Editing an antibody Fv against an ATP synthase subunit

The target was the ATP synthase F1 complex delta/epsilon subunit N-terminal domain-containing protein from Candidatus Kaiserbacteria bacterium.

Target sequence: MRCVISSPTNTDTYATLRSVILPTVRGTEQVLSGHAEYITRIDSGDVRLEAEDGTVEAVPVHNAICWVSAGEVRIIL

Starting heavy and light chains, each numbered sequentially: VH: QVQLQQSAAELARPGASVKMSCKASGYNFTSYYIHWIKQRPGQGLEWIGYIYPGNGETEYNQKFRDKTTLTADKSSSTAYMQLSSLTSEDSAVYYCARGRRLNLGRIYWGQGTLVTVSA VL: QAVVTQESALTTSPGETVTLTCRSSTGAITESNYANWVQEKPDHLFTGLIGGDNSREPGVPARFSGSLIGDKAALTITGAQTEDEAIYFCALRIGSHLVFGGGTKLTVL

Structure prediction before any mutation:
Amino acid sequence: MRCVISSPTNTDTYATLRSVILPTVRGTEQVLSGHAEYITRIDSGDVRLEAEDGTVEAVPVHNAICWVSAGEVRIIL
Amino acid sequence: QVQLQQSAAELARPGASVKMSCKASGYNFTSYYIHWIKQRPGQGLEWIGYIYPGNGETEYNQKFRDKTTLTADKSSSTAYMQLSSLTSEDSAVYYCARGRRLNLGRIYWGQGTLVTVSA
Amino acid sequence: QAVVTQESALTTSPGETVTLTCRSSTGAITESNYANWVQEKPDHLFTGLIGGDNSREPGVPARFSGSLIGDKAALTITGAQTEDEAIYFCALRIGSHLVFGGGTKLTVL
């Protein structure tokens, strides 16, 4: 599974993820491979990216739109 | 613009300690990793370790674990590396670099700090 | 300890295409290794060229490109210029560590 975090000035791509944890306005949501398509918002919080080797990176985001589709999580700042 | 400004060159005697700084600007200091890299004259690059200023998490190359201490001060947006028990093998240029942990991302380099250890 | 191996030296000519390679002792290089490429010019001037997603850094000429070829990471310079004479390092994520290659000295004659 992939995660792409985009801003007007920067784009970071994360490949080979096991999971993405989104701090959405509706609460914390976990995205795994094969997750259904949906769109949500993040007001403020850490997007947590877990690689297949168990390594985790936290990326603080603010005022983001998240799109989950086709094994990819897109986060637009 | 992302900038990493490193402290001035150090001259030290064997057995002493030095502490160098890396002042970050142009980005959110707590959102990226600071990596430290050693280059001896005529040699390649060695990764020393990283610190994540957001929570203080560190990771070290085992070769450097007993040699180095990485810290960060969020209020001044400054990362520090302390080298202890200096020997001539510690004479090198030391770089700080901003990056990610997983994807490495875009790596922005400081200008380096020369450490000279002389008996 | 993981070892990252690069060609020690390569020579090319202005206008030629040259490919620098990066190999890991731990196995094939994949997207999860996030290969980065950096250029060292005289006086320890380090400039990032290619990020871990194979994107060019801002201000880097379009002649530089990064890719995965077979088991290796590659930096290709399409139409080399005399100012491209430098040392080129690859860096890989291996586990929680960053591992540098030995560097390739590129001469442009």

All structures and effects described here were computed rather than measured, and remain unverified predictions.

1. The first variant carried light Y34L, in CDR-L1. In the starting design, this tyrosine lay against target Y14 and formed a hydrogen bond to the backbone of target A15. The predicted effect was neutral, and the starting design remained the current lead. Leucine made no lasting contact with the target, and light E31 lost touch with target A15. Elsewhere, heavy Y32 gained a hydrogen bond to target N10, heavy R100 a salt bridge to target E57, and heavy L102 a contact with target A51. These gains may have offset the loss of the tyrosine.

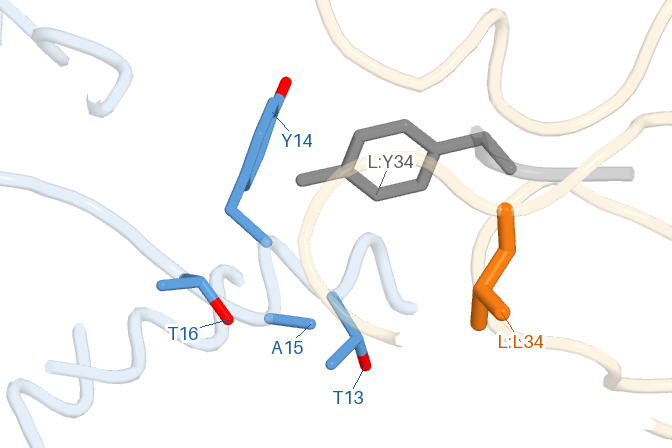
Light Y34L beside target T13, Y14, A15 and T16, with the old side chain in gray, the new one in orange and target residues in blue. In every panel, a dashed line is a polar contact in that particular model; a bond that most other predictions lack is treated as absent in the text.

2. The next variant combined heavy L102V + light S32Q + light Y34M + light D53L. Heavy L102, in CDR-H3, had nestled against target Y14, T55 and E57, with a backbone hydrogen bond to the last of these. Light S32 had touched target T16, light Y34 target Y14 and A15, and light D53 target T13. The combination was predicted to bind worse and was dropped. It had no reliable placement on the target, so the loss could not be traced to a particular contact or edit.

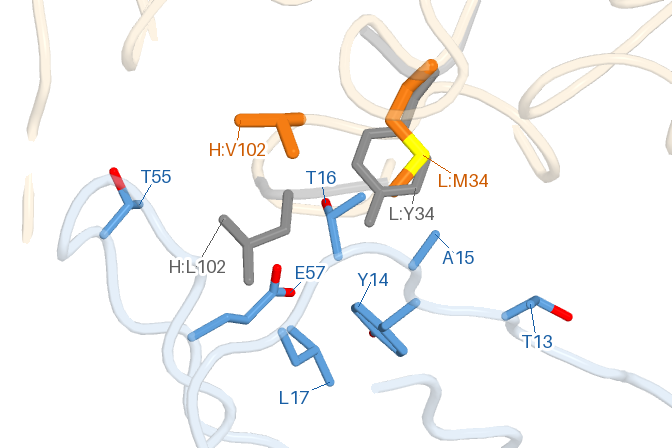
Heavy L102V and light Y34M, overlaid on the earlier design's pose, near target Y14, A15, T55 and E57.

3. Light Y34R put a flexible, positively charged side chain where the tyrosine had met target Y14 and the backbone of target A15. This variant underperformed the current lead in silico, and its binding geometry was uncertain. Since leucine had been tolerated, removal of the tyrosine was probably not the whole cause. The charge or length of arginine may have suited the site poorly.

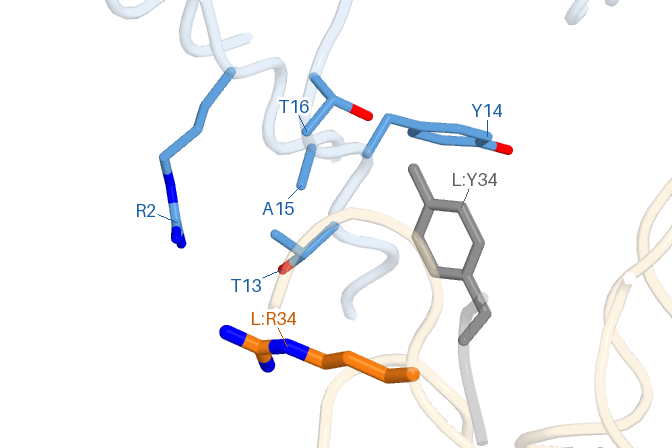
Light Y34R, overlaid on the earlier design's pose, with target R2 and T13 through T16.

4. Heavy G105N added a side chain to a CDR-H3 position that had only grazed target D12. The edit was predicted to boost binding, and the variant became the current lead. The asparagine formed a hydrogen bond to target D12, while heavy R100 lost its salt bridge to the same residue. An amide can donate hydrogen bonds to a carboxylate, and this short donor may have served the site better than a long, mobile arginine.

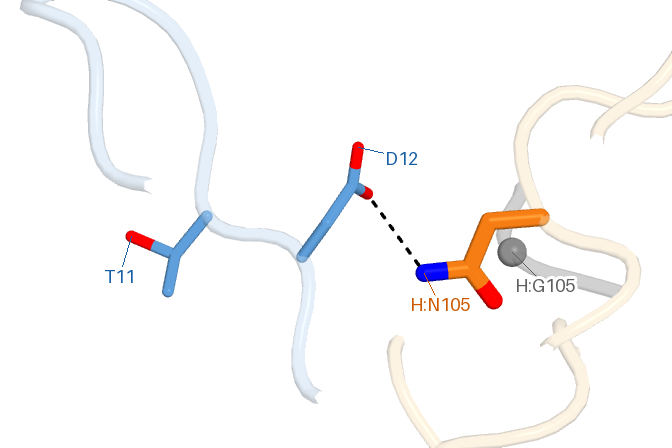
Heavy G105N beside target T11 and D12.

5. With heavy N105 in place, light D53K reversed a charge in CDR-L2. The aspartate had rested against target T13 and hydrogen bonded to its backbone, while lying close to the negative charge of target D12. The predicted effect was strongly negative, and the edit was discarded. No dependable bound arrangement emerged. Although lysine might have been expected to relieve repulsion, the fit of the short aspartate against target T13 perhaps mattered more.

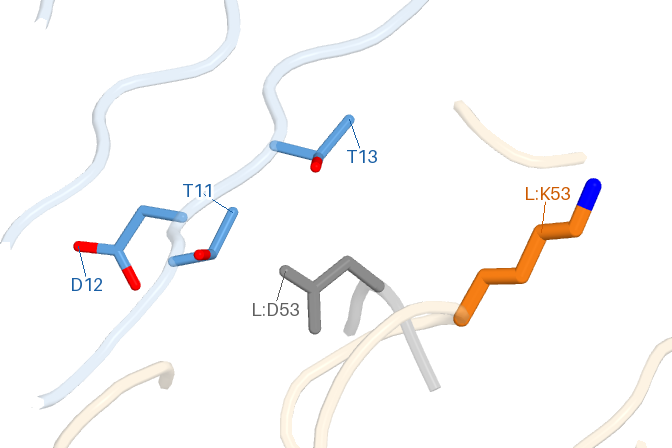
Light D53K beside target T11, D12 and T13.

6. This variant carried heavy R100N + heavy N103L + light S32D + light N54G. In CDR-H3, heavy R100 had leaned on target E57, while heavy N103 had touched target Y14 and hydrogen bonded to the backbone of target T13. Light S32 had contacted target T16, and light N54 had no consistent partner. The variant was predicted to bind far worse than the current lead, and its position on the target was unresolved. A leucine side chain cannot replace the hydrogen bonding of asparagine, which offered one possible cause, but no edit was isolated.

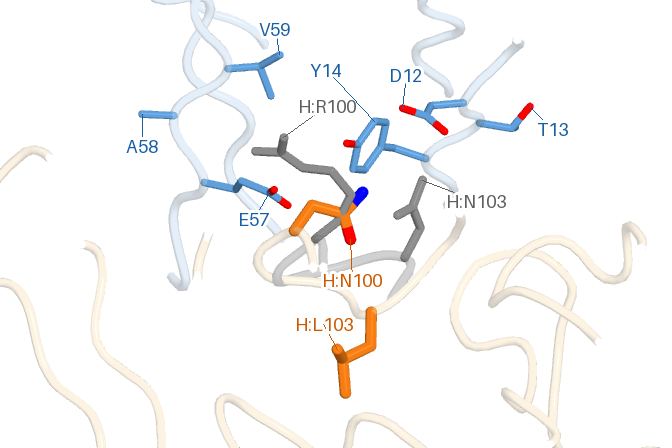
Heavy R100N and heavy N103L, overlaid on the earlier design's pose, with target D12 through Y14 and E57 through V59.

7. Another combination was heavy S31Y + heavy R101T + heavy N103Y + light Y34L. Heavy S31 had brushed target P60. Heavy R101 had lain along target T55 and E57, with hydrogen bonds to the backbone of target V56 and from its own backbone to target E57. Heavy N103 and light Y34 had together held target T13 through A15. The set was predicted to diminish binding greatly and was not kept. No trustworthy complex was available to explain why. Light Y34L had been neutral in the starting design, which pointed tentatively to the heavy edits or to the combination.

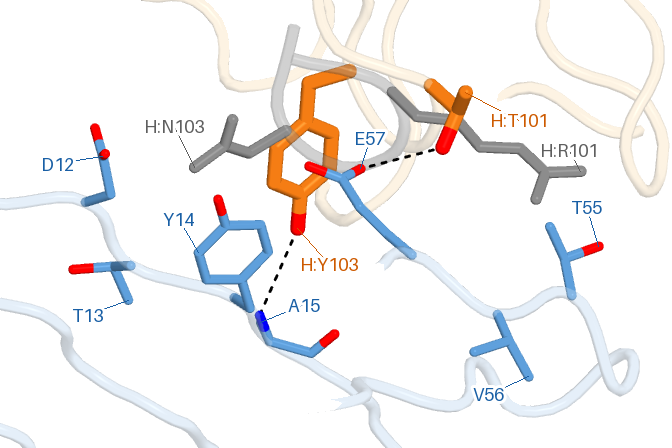
Heavy R101T and heavy N103Y with target D12 through A15 and T55 through E57.

8. Heavy R101Y placed an aromatic ring where the arginine had run along target T55, V56 and E57. The variant underperformed in silico, leaving the current lead unchanged. Tyrosine preserved the packing and the backbone hydrogen bond to target E57, but not the bond to target V56. Heavy L102 and light R93 lost contacts with target T55, and light Y34 with target Y14. Meanwhile, heavy S31 settled against target P60, heavy R100 reached target V59, and light E31 formed a salt bridge with target R2. The bulky ring may have shifted the interface at the expense of its central contacts.

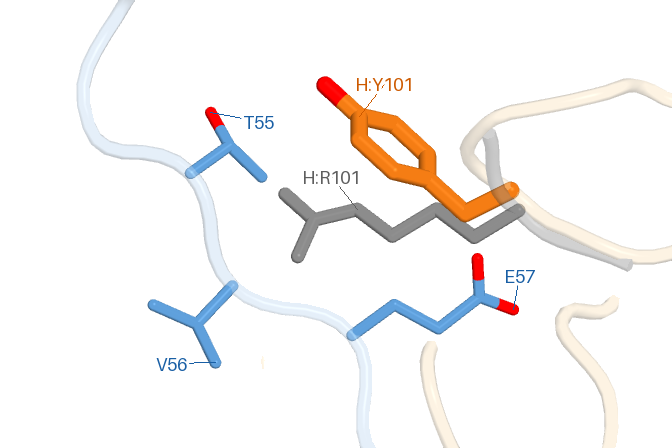
Heavy R101Y beside target T55, V56 and E57.

9. Light Y34W enlarged the aromatic residue that had sat against target Y14 and bonded to the backbone of target A15. The predicted effect was large and negative, so the tyrosine stayed. The variant could not be placed on the target with confidence. The larger indole may have been too bulky for a site that accepted tyrosine or leucine.

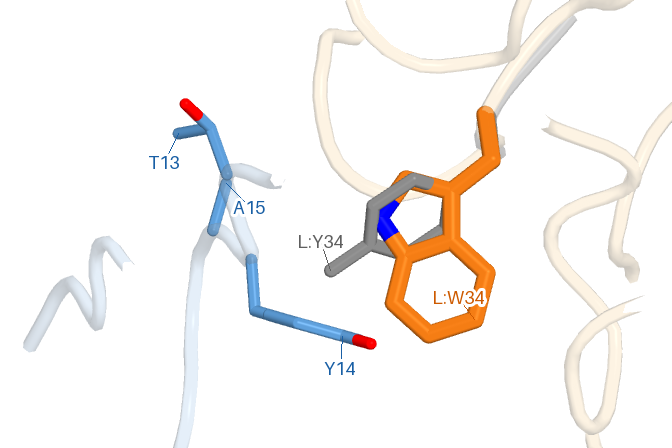
Light Y34W, overlaid on the earlier design's pose, with target T13, Y14 and A15.

10. Heavy S31D introduced a negative charge in CDR-H1, where serine had made only glancing contact with target P60. Predicted binding was essentially unchanged, and the current lead was retained. Aspartate rested more fully against the proline. Because proline offers a carboxylate neither an opposite charge nor a hydrogen bond donor, the added contact was probably worth little.

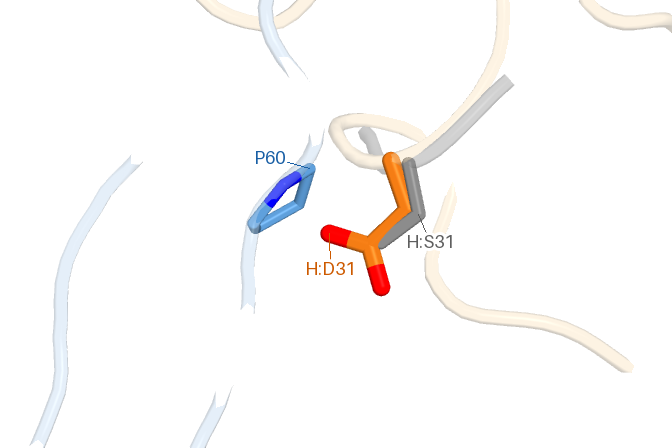
Heavy S31D beside target P60.

11. Light E31W replaced the CDR-L1 glutamate that had lain against target A15. This variant was predicted to bind worse and was set aside. The tryptophan only skimmed target A15 and T16. It apparently found no pocket in which to bury its ring, so the extra hydrophobic surface brought no closer packing.

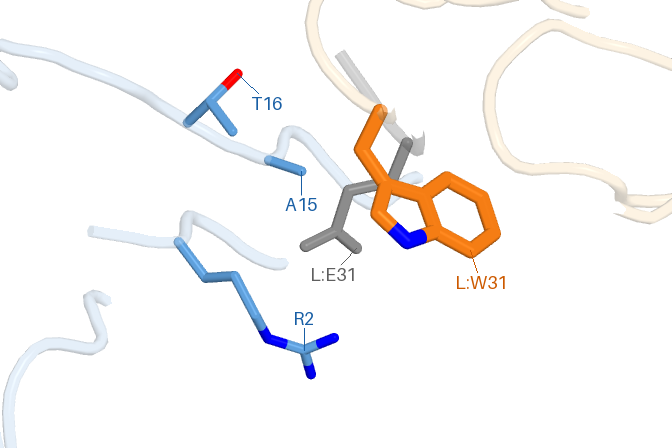
Light E31W with target R2, A15 and T16.

12. Light Y34F removed only the hydroxyl from the tyrosine that had contacted target Y14 and hydrogen bonded to the backbone of target A15. The edit was predicted to diminish binding and was not adopted. Phenylalanine lacked the hydrogen bond and made only faint contact with target T13, Y14 and A15. The hydroxyl may have held the ring in place. Yet leucine had lost the same bond without penalty in the starting design, perhaps because compensating contacts appeared in that variant, whereas none did here.

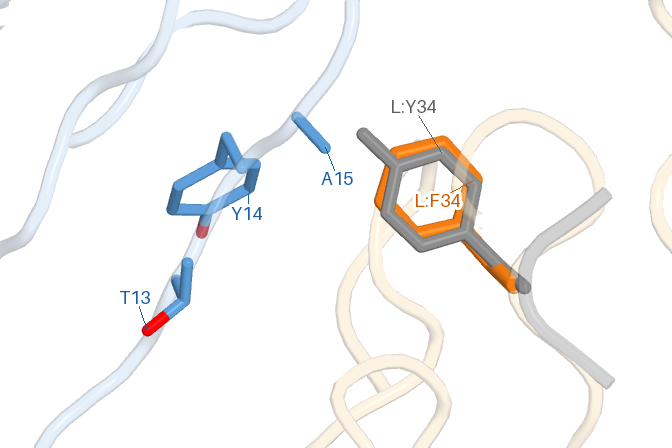
Light Y34F beside target T13, Y14 and A15.

13. The next variant carried heavy Y32S + heavy R100S + heavy L102V + heavy N103L. Heavy Y32 had no persistent target contact, but the other three residues had together engaged target T13, Y14, T55 and E57. The variant underperformed the current lead by a wide margin in silico and gave no well-defined complex. Every variant that altered heavy L102 or N103 had fared worse, suggesting that these residues mattered, although neither was edited alone.

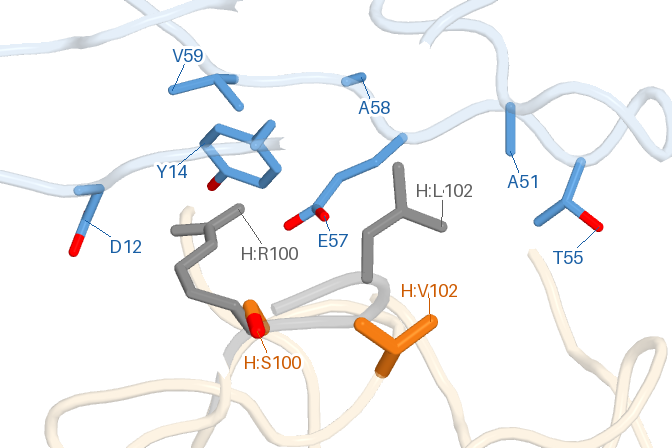
Heavy L102V and heavy R100S, overlaid on the earlier design's pose, near target D12, Y14, A51, T55 and E57.

14. Heavy R101V substituted a small, branched side chain for the arginine that had contacted target T55 and E57 and bonded to the backbone of target V56. The variant was predicted to bind far better and became the current lead, with heavy G105N retained. Valine kept the packing and backbone hydrogen bond with target E57 but gave up the other contacts. Light E31 gained a salt bridge to target R2, and light Y34 settled against target A15.

Valine favors an extended backbone and may have steadied the loop against the target strand without the bulk of tyrosine. The similarly shaped threonine had been tried only alongside other edits, so it did not test this idea. The new salt bridge was unlikely to explain the gain alone, since it had also appeared with heavy R101Y.

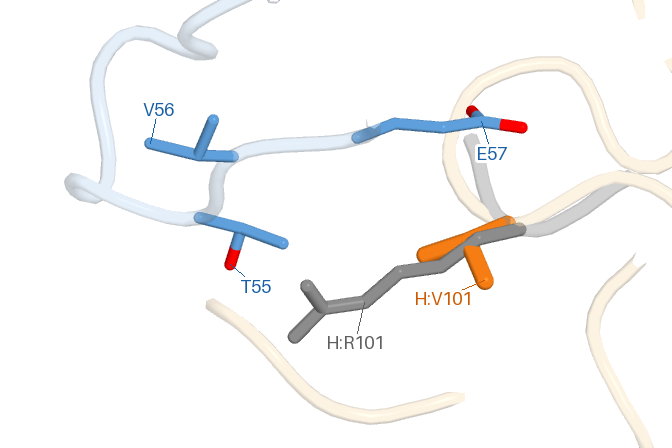
Heavy R101V beside target T55, V56 and E57.

15. The current lead then received heavy S31D + heavy E57D + heavy R100N + light L98I. Heavy S31 had grazed target P60, and heavy E57, in CDR-H2, had formed a salt bridge with target R48. Heavy R100 had rested on target E57 and V59, while light L98, in CDR-L3, had no stable target contact. The predicted effect was positive, and all four edits were kept.

Heavy N100 hydrogen bonded to target Y14 while still touching target E57, and heavy N103 gained a hydrogen bond to target D12. Heavy D31 lay against target P60, whereas heavy D57 and light I98 had no regular partners on the target. The new hydrogen bonds may have outweighed the lost salt bridge, but no single edit could be credited. Heavy S31D had been neutral alone, and heavy R100N had also been part of variant 6, which fared far worse.

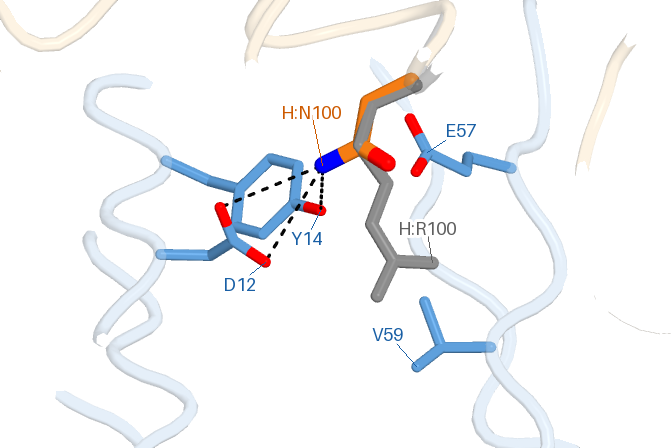
Heavy R100N with target D12, Y14, E57 and V59.

Variant 15 was the best design overall and was predicted to bind far better than the starting Fv. It carried heavy S31D + heavy E57D + heavy R100N + heavy R101V + heavy G105N + light L98I, and its interface was modelled with confidence.

Final sequences: VH: QVQLQQSAAELARPGASVKMSCKASGYNFTDYYIHWIKQRPGQGLEWIGYIYPGNGDTEYNQKFRDKTTLTADKSSSTAYMQLSSLTSEDSAVYYCARGNVLNLNRIYWGQGTLVTVSA VL: QAVVTQESALTTSPGETVTLTCRSSTGAITESNYANWVQEKPDHLFTGLIGGDNSREPGVPARFSGSLIGDKAALTITGAQTEDEAIYFCALRIGSHIVFGGGTKLTVL

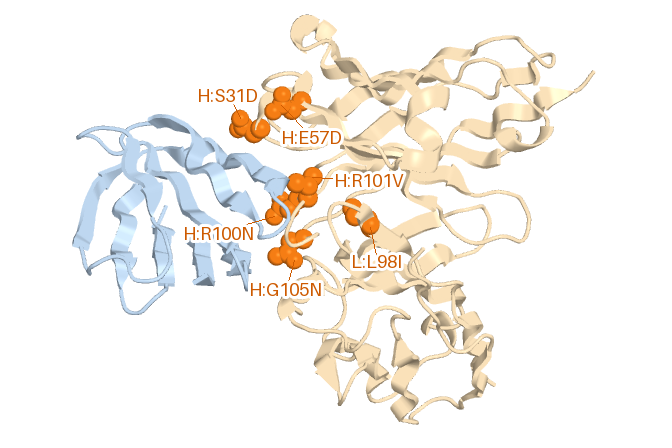
The whole final complex, with the target in pale blue, the binder in pale orange and side chains that differ from the start as orange spheres.

Against this target, the predictions favored a CDR-H3 fitted closely to the strands bearing target D12, Y14 and E57. The clearest preferences were a compact valine at heavy 101 and an asparagine at heavy 105 that could hydrogen bond to target D12. Heavy L102 supplied hydrophobic packing against target Y14, L49, A51 and T55, and joined heavy V101 in backbone bonding to target E57. Around them, heavy N100 and N103 offered short polar side chains to target D12 through Y14, heavy R106 formed a salt bridge with target D12, and the rings of heavy Y33 and Y52 covered target E57 and A58.

On the light chain, the predictions favored keeping Y34 against target Y14 and A15, although leucine was tolerated in the starting design. Light D53 at target T13 and light E31 at target A15 were also preferred to their replacements. Light S32 added a hydrogen bond to target T16, and light R93 a salt bridge to target D53. The predictions disfavored tyrosine at heavy 101, tryptophan at light 31, lysine at light 53, and arginine, phenylalanine or tryptophan at light 34. Less conclusively, they also argued against replacing heavy L102 or N103.